# Replacements in a nanobody against thioredoxin

Target, thioredoxin from Alphaproteobacteria: MSVTVTDATFQRDVLASQKPVLVDFFTEWCAPCKPLAVSLDELSGEIGDKITIVKVNAEASPNATNKYGVRGFPTMLIFKGGEVAASRSGAMPKNKIREWIEQSI

Starting nanobody, numbered sequentially along the chain: QVKLQESGGGLVQPGESLTLSCAVSVRISSFRAMGWYRQAPGKQREMVASITKSGSTTYLDSVKGRFTVSRDNTKNTVKLQMNSLKPEDTAIYYCNAARSGPNTVLSYWGQGTQVTVSS

Predicted starting complex, target first:
């Protein structure tokens, strides 16, 4: 199950992480965010040794959301060594997410 | 370009009322949801009130019965009537609007308006 990261924990859990981190930016009113979150929860159990998967509620955590220019939801960012390595906007099938992750890490 | 502009904030005494207004630069009839969020110093931003395209409303428990959200598609505005204000309602209030895209939802935010209820 993916952990929710906030503005207060973003530095520790995302930027300072030794592993790559996929951040799923979502909102509560975003219908396409829901199936993406399910796919990411499943992937977290399957490839969590290679990448940490977390989520950020953009309504609750505006600072992280604004810093990376996220206005559309869902948006996934992959961080490596504290820097954005890849970005994808919009919901997509689980197999496409896995392919994208593998290509980005 | 979608722009949201809040107005109506200010300093009031406990028990007084304020009406916040959000002017939107485009027709709001196509937005799936609009509403109001607030952020007090040291706290996370929280939803206060939302209203859907069909007119269904949702409120934060602590403001139910005191706050009323409404939208006027003719005037392209969303309002928040805030009655019986308490010191704990002190925050920056933000207007928010959501529009659906193909595989996304786009979110738009105003700059915020300060509401201060003296203690």
């Amino acid at each position: 199950m993916s952990v929710t990261v906030t503005d207060a924990t973003f530095q520790r859990d995302v930027l300072a992480s030794q592993k790559p981190v996929l951040v799923d930016f979502f909102t509560e009113w975003c219908a396409p965010c829901k199936p993406l979150a399910v796919s990411l929860d499943e992937l977290s159990g399957e490839i969590g040794d290679k990448i940490t998967i977390v989520k950020v509620n953009a309504e609750a955590s505006p600072n992280a959301t604004n810093k990376y220019g996220v206005r559309g939801f869902p948006t996934m960012l992959i961080f490596k060594g504290g820097e954005v390595a890849a970005s994808r906007s919009g919901a997509m099938p689980k197999n496409k997410i896995r392919e994208w992750i593998e290509q980005s890490i | 370009q979608v722009k949201l502009q809040e107005s109506g904030g200010g300093l009031v005494q406990p028990g007084e009322s304020l009406t916040l207004s959000c002017a939107v630069s485009v027709r709001i009839s196509s937005f799936r949801a609009m509403g109001w969020y607030r952020q007090a110093p040291g706290k996370q931003r929280e939803m206060v009130a939302s209203i859907t395209k069909s007119g269904s409303t949702t409120y934060l428990d602590s403001v139910k019965g005191r706050f009323t959200v409404s939208r006027d598609n003719t005037k392209n505005t969303v309002k928040l009537q805030m009655n019986s204000l308490k010191p704990e309602d002190t925050a920056i209030y933000y207007c928010n609007a959501a529009r659906s895209g193909p595989n996304t939802v786009l979110s738009y935010w105003g700059q915020g308006t300060q509401v201060t209820v003296s203690s």

All structures and binding outcomes here are computed predictions, not measurements.

## Trial 1: Asn103Gly and Thr104Asp

Asn103Gly with Thr104Asp, in the binder's CDR3 loop, greatly weakens predicted binding. In the parent, Asn103 makes a backbone hydrogen bond with target Ala91, and Thr104 grazes target Pro32 and Phe73. The variant has no reliable pose, so we can only infer that glycine loosens the loop or aspartate suits these nonpolar neighbours poorly.

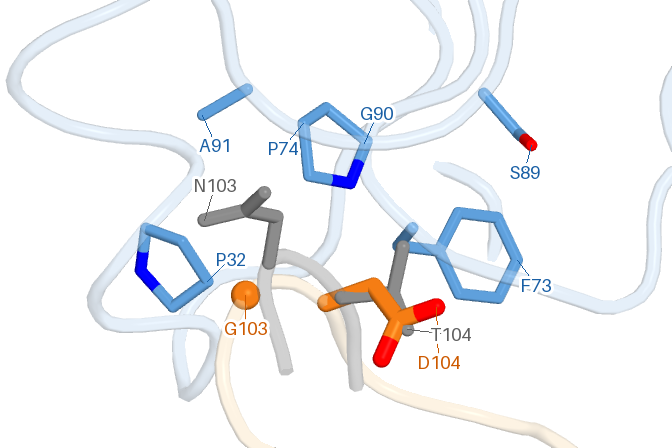
Asn103Gly and Thr104Asp near target Phe73 and Ala91, with old side chains gray, new ones orange and target residues blue. The close-ups each come from a single predicted structure, whose polar contacts are dashed; the description keeps to bonds found in a majority of the models.

## Trial 2: Ala33Arg and Ala98Leu

The Ala33Arg and Ala98Leu variant shows greatly improved predicted binding and becomes the parent. In CDR1, Ala33 has no lasting contact, whereas arginine reaches target Trp29 and forms a salt bridge with Glu59. In CDR3, Ala98 touches target Trp29, while leucine meets Thr27 and Glu59 as the pose shifts. Longer side chains plausibly fill empty space, though neither earns the credit alone.

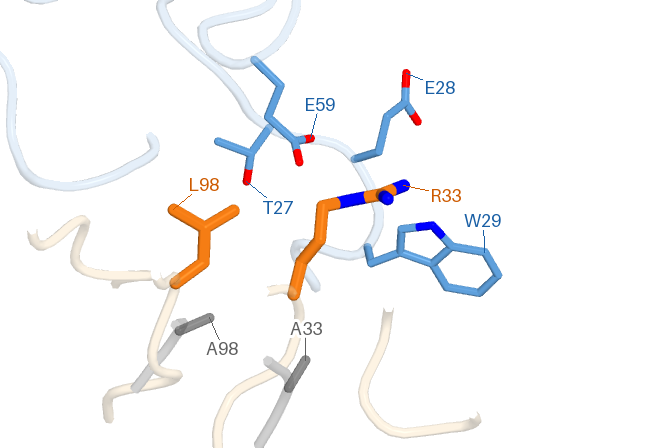
Ala33Arg and Ala98Leu beside target Thr27, Trp29 and Glu59.

## Trial 3: Thr52Tyr and Val105Leu

Should Thr52Tyr and Val105Leu be adopted, the target is expected to be held far more weakly. The parent's Thr52, in CDR2, rests against target Trp29. Its Val105, in CDR3, touches target Cys30 and pairs backbones with Phe73. Either larger residue may crowd the interface, but the variant cannot be placed confidently.

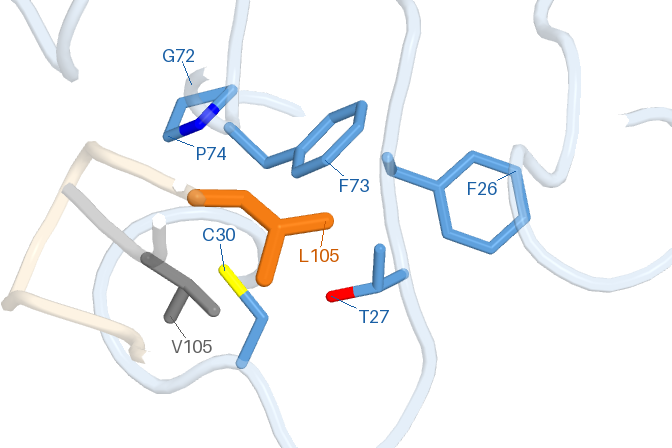
Val105Leu, laid onto the parent's pose, near target Cys30 and Phe73.

## Trial 4: Thr58Glu

For Thr58Glu, in CDR2, the predicted verdict is stabilizing, and the replacement is carried forward. Threonine makes no steady contact, and glutamate only brushes target Trp29. The pose shifts: binder Gln44 and Arg45 gain contacts with target Glu59, Ala60 and Pro62, while binder Arg33 loses its salt bridge. The glutamate's own contacts do not explain the gain.

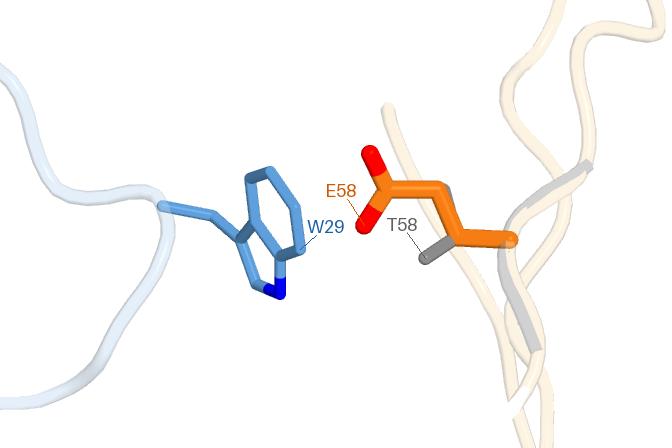
Thr58Glu near target Trp29, with the old binder laid onto the new pose.

## Trial 5: Ser107Trp

Put simply, Ser107Trp is predicted to make the binder stick far less tightly. Ser107, in CDR3, pairs backbones with target Arg71 and touches Phe73. Tryptophan keeps both and reaches target Thr27, Ala58, Glu59 and Thr65, but binder Trp109 loses its contact with target Glu59. The bulky ring may be crowding this site despite touching more of it.

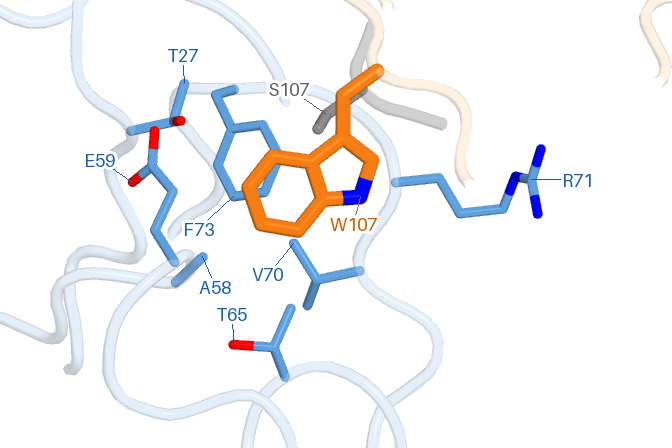
Ser107Trp among target Thr27, Glu59, Arg71 and Phe73.

## Trial 6: Arg33Ile and Ser107Tyr

Evaluated together, Arg33Ile and Ser107Tyr hurt predicted binding. Isoleucine lies against target Trp29, as arginine does. Tyrosine retains serine's contacts and adds hydrogen bonds to target Thr27 and Glu59. Such bonds must repay the cost of stripping water from polar groups, and these may not, although losing arginine could also be responsible.

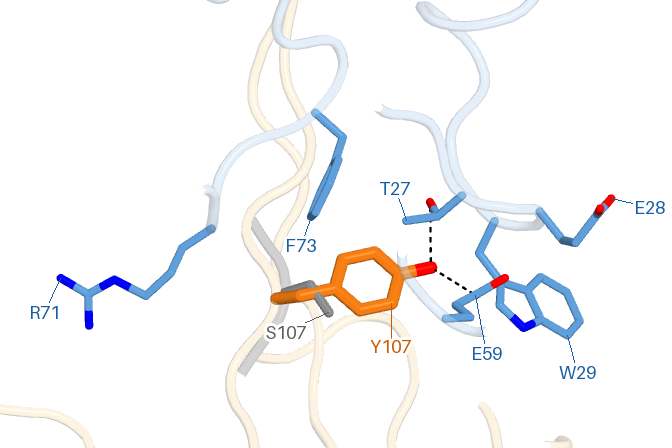
Ser107Tyr beside target Thr27, Glu59 and Phe73.

## Trial 7: Glu58Leu and Ser107Glu

Combining Glu58Leu and Ser107Glu sharply weakens modelled binding. Leucine sits more firmly against target Trp29 than glutamate does. Binder Glu107 keeps serine's backbone bond but brings a negative charge close to target Glu59. Repulsion is a likely contributor, alongside the removal of the binder's helpful Glu58.

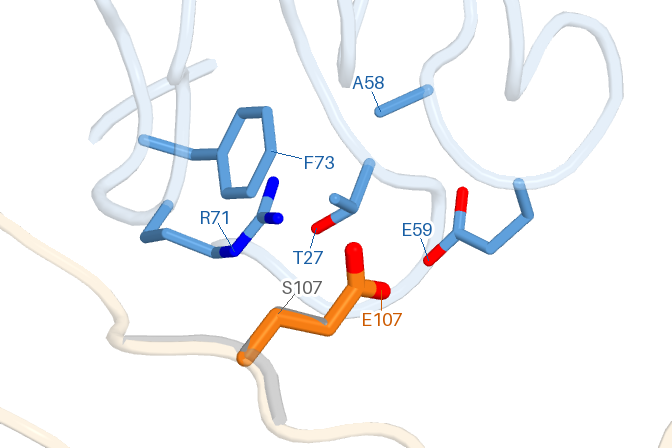
Ser107Glu near target Glu59, Arg71 and Phe73.

## Trial 8: Arg32Tyr and Ser50Leu

The Arg32Tyr and Ser50Leu variant shows essentially unchanged predicted binding, so the parent stays. In CDR1, tyrosine hydrogen-bonds to the backbone of target Trp29, where arginine has no stable contact. In CDR2, leucine packs against that same tryptophan, which serine only skims. These added contacts bring no evident net benefit.

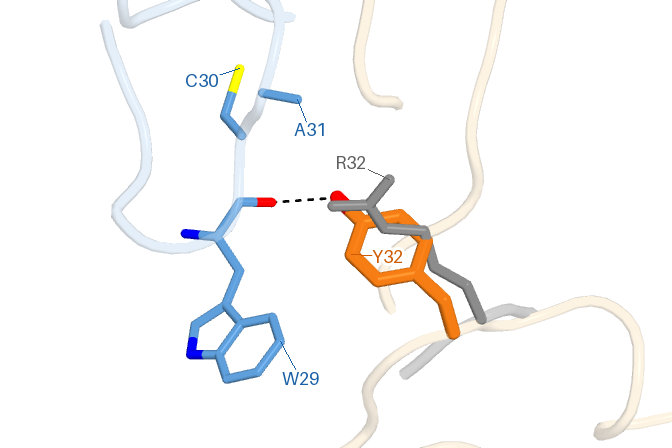
Arg32Tyr beside target Trp29, Cys30 and Ala31.

## Trial 9: Leu98Val and Val105Phe

With Leu98Val and Val105Phe, the target is expected to be held more weakly. Either residue at binder position 98 touches target Trp29. Phe105 keeps valine's backbone bond but trades target Cys30 for Trp29, and binder Asn103 loses its bond to target Ala91. The larger ring may displace the loop, though the replacements' effects cannot be separated.

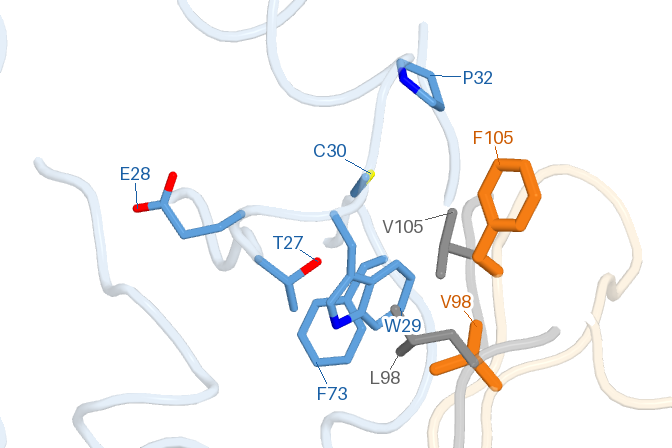
Leu98Val and Val105Phe around target Trp29, Cys30 and Pro32.

## Trial 10: Arg32Lys and Leu106Ser

For Arg32Lys with Leu106Ser, the computed verdict is roughly neutral, and neither is kept. Lysine adds a hydrogen bond to the backbone of target Trp29. In CDR3, serine only grazes target Arg71 and Gly72, just as leucine does, suggesting that this side chain contributes little.

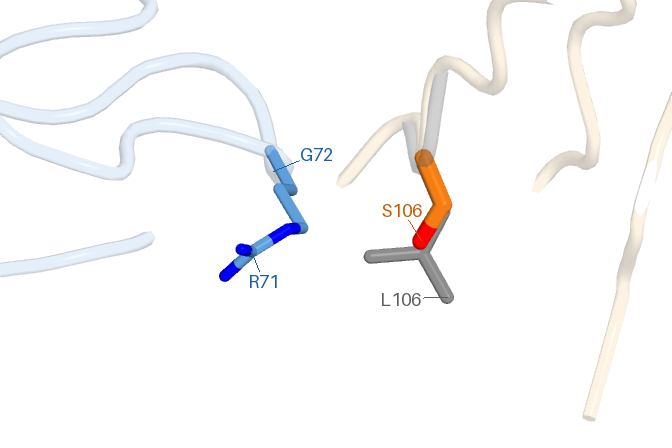
Leu106Ser next to target Arg71 and Gly72.

## Trial 11: Arg32Asn and Asn103Tyr

In short, Arg32Asn and Asn103Tyr are predicted to leave the binder sticking much as before, and the parent stands. Neither arginine nor asparagine at position 32 holds a target contact. Tyr103 preserves the bond to target Ala91, probably because that bond uses backbone atoms that both residues share.

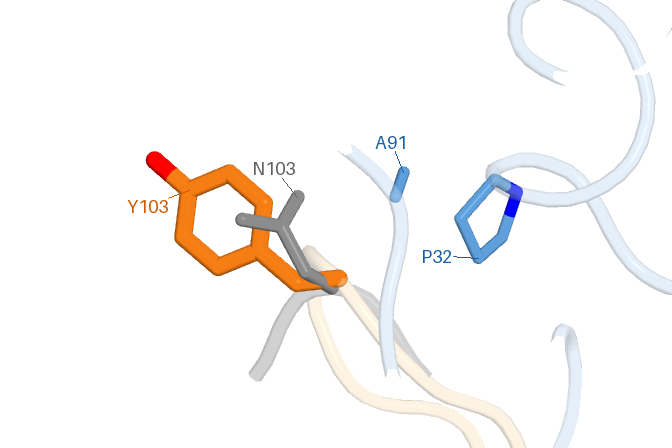
Asn103Tyr near target Pro32 and Ala91.

## Trial 12: Val105Ser and Ser107Asn

Assessed as a pair, Val105Ser and Ser107Asn badly hurt predicted binding. Both backbone bonds survive, and Asn107 adds packing against target Arg71, but Ser105 lacks valine's contact with target Pro32. The pose shifts, separating binder Gln44 from target Ala60. Losing valine's nonpolar surface is one plausible cost, and enlarging position 107 is another.

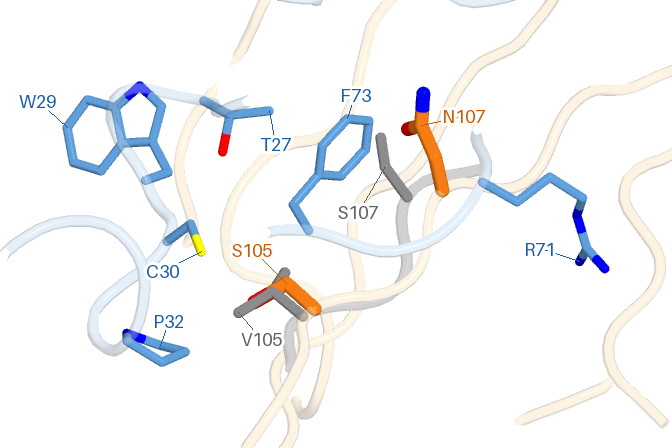
Val105Ser and Ser107Asn beside target Cys30, Pro32, Arg71 and Phe73.

## Trial 13: Arg33Asn

Arg33Asn in the binder greatly weakens predicted binding. Asparagine still touches target Trp29 and adds a hydrogen bond to Glu59, while binder Gln44 loses target Ala60. This single replacement shows that arginine matters even in a parent lacking its salt bridge. Its long, positively charged side chain may better suit the aromatic ring and nearby acid.

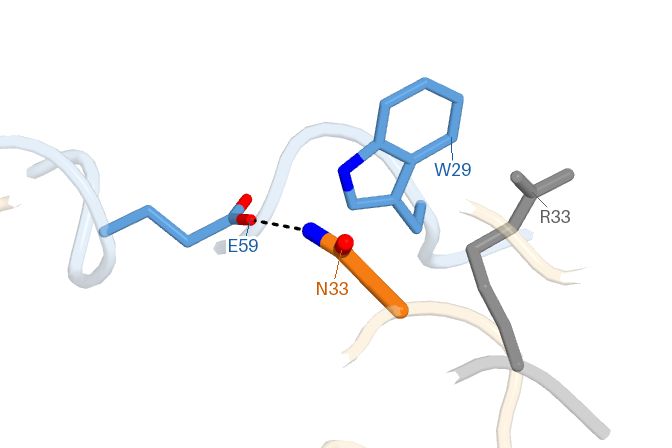
Arg33Asn beside target Trp29 and Glu59.

## Trial 14: Leu106Tyr

The Leu106Tyr variant shows about the same computed binding and is not adopted. Tyrosine settles against target Gly72, which leucine merely brushes, and binder Thr104 gains contact there too. Since serine is also tolerated, side-chain size seems unimportant at position 106.

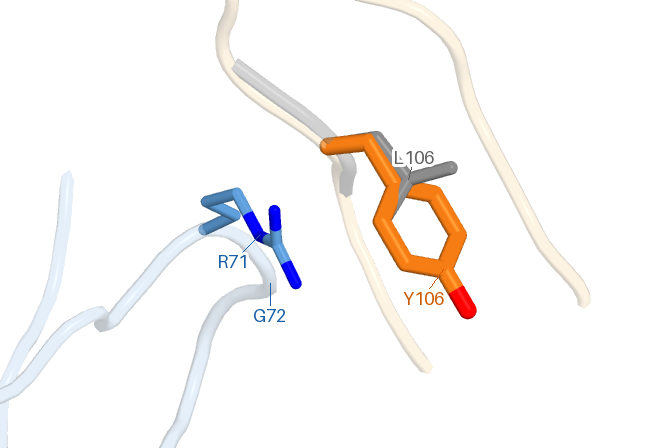
Leu106Tyr next to target Arg71 and Gly72.

## Trial 15: Arg32Asp and Thr104Ile

With Arg32Asp and Thr104Ile, the target is expected to be held more tightly, and both enter the parent. Binder position 32 has no steady contact before or after. Isoleucine turns threonine's glancing contacts into packing against target Gly72, Phe73 and Gly90, although binder Leu98 loses target Trp29. Better nonpolar contact is a likely explanation, but the charge reversal may contribute.

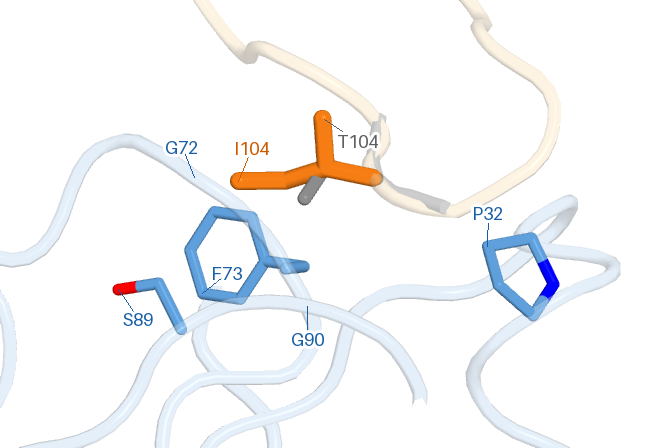
Thr104Ile near target Gly72, Phe73 and Gly90.

## Trial 16: Glu58Thr and Ile104Met

For Glu58Thr with Ile104Met, the predicted verdict is strongly destabilizing. Of isoleucine's partners, methionine keeps only target Gly72, while threonine loses glutamate's light touch on target Trp29. The pose shifts, restoring binder Arg33's salt bridge but breaking framework contacts with target Ala60. This roughly reverses trial 4's movement, so both replacements may contribute.

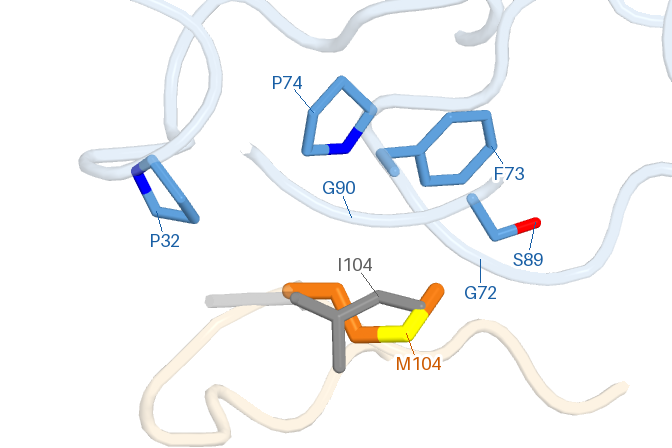
Ile104Met near target Gly72, Phe73 and Gly90.

## Trial 17: Gly101Ser and Val105Pro

Put simply, Gly101Ser and Val105Pro make the modelled binder stick far less tightly, with no dependable pose. The parent's Gly101 only skims target Pro32, whereas its Val105 pairs backbones with target Phe73. Proline lacks an amide hydrogen and restricts the backbone, so it plausibly disrupts that pairing.

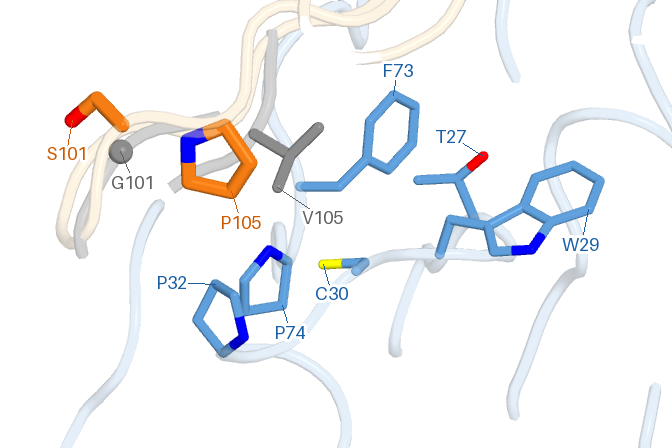
Gly101Ser and Val105Pro, laid onto the parent's pose, near target Cys30, Pro32 and Phe73.

## Trial 18: Arg33Lys and Ile104Glu

Evaluated together, Arg33Lys and Ile104Glu severely hurt predicted binding. Lysine exchanges arginine's packing against target Trp29 for a salt bridge with Glu59, and the pose shifts. Binder Glu104 only grazes the surface isoleucine covers, perhaps because its charge favors water over target Phe73. Either loss could outweigh the salt bridge.

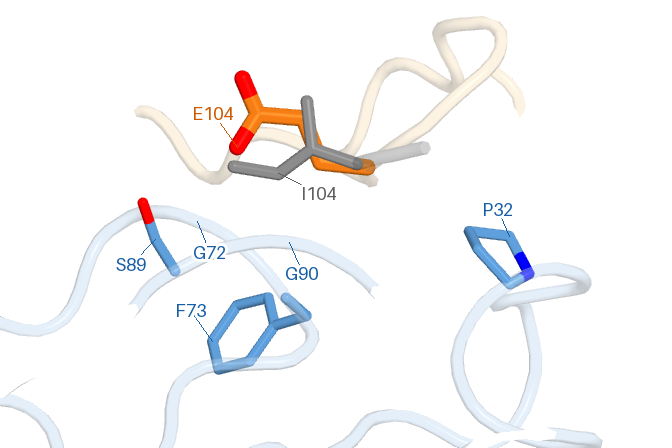
Ile104Glu near target Pro32, Gly72 and Phe73.

## The design with Arg32Asp, Ala33Arg, Thr58Glu, Ala98Leu and Thr104Ile

The best design comes from trial 15, with a confidently modelled interface and far better predicted binding than the start.

Its sequence: QVKLQESGGGLVQPGESLTLSCAVSVRISSFDRMGWYRQAPGKQREMVASITKSGSTEYLDSVKGRFTVSRDNTKNTVKLQMNSLKPEDTAIYYCNALRSGPNIVLSYWGQGTQVTVSS

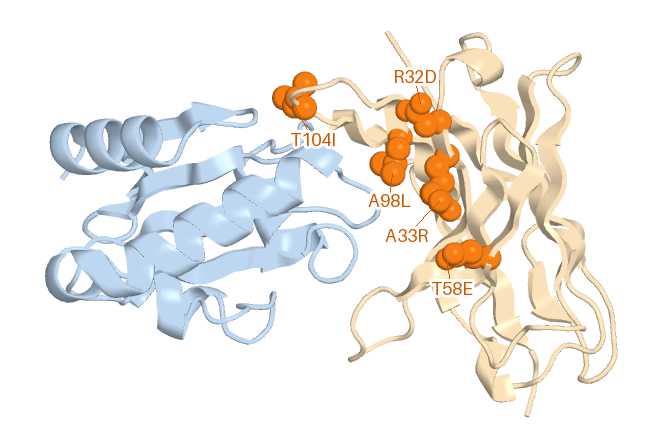
The whole complex, with the target pale blue, the binder pale orange and side chains that differ from the start as orange spheres.

## What this target wants from a binder

The predictions favor a CDR3 whose backbone at positions 103, 105 and 107 bonds to target Ala91, Phe73 and Arg71, respectively. Along that loop they favor nonpolar isoleucine at 104, compact valine at 105 against target Cys30 and Pro32, and small serine at 107.

Elsewhere they favor binder Arg33 against target Trp29, introduced together with Leu98, and glutamate at binder position 58, whose benefit appears indirect. The framework also carries the interface: binder Met47 meets target Trp29, while binder Tyr37, Gln44, Arg45 and Trp109 cover target Glu59, Ala60 and Pro62. Binder positions 32 and 106 appear tolerant.

The predictions argue against shortening Arg33 or enlarging Ser107. On the less direct evidence of paired replacements, they also discourage acids at 104 or 107 and replacing Val105. An added hydrogen bond or salt bridge is not, by itself, a reason to expect tighter binding.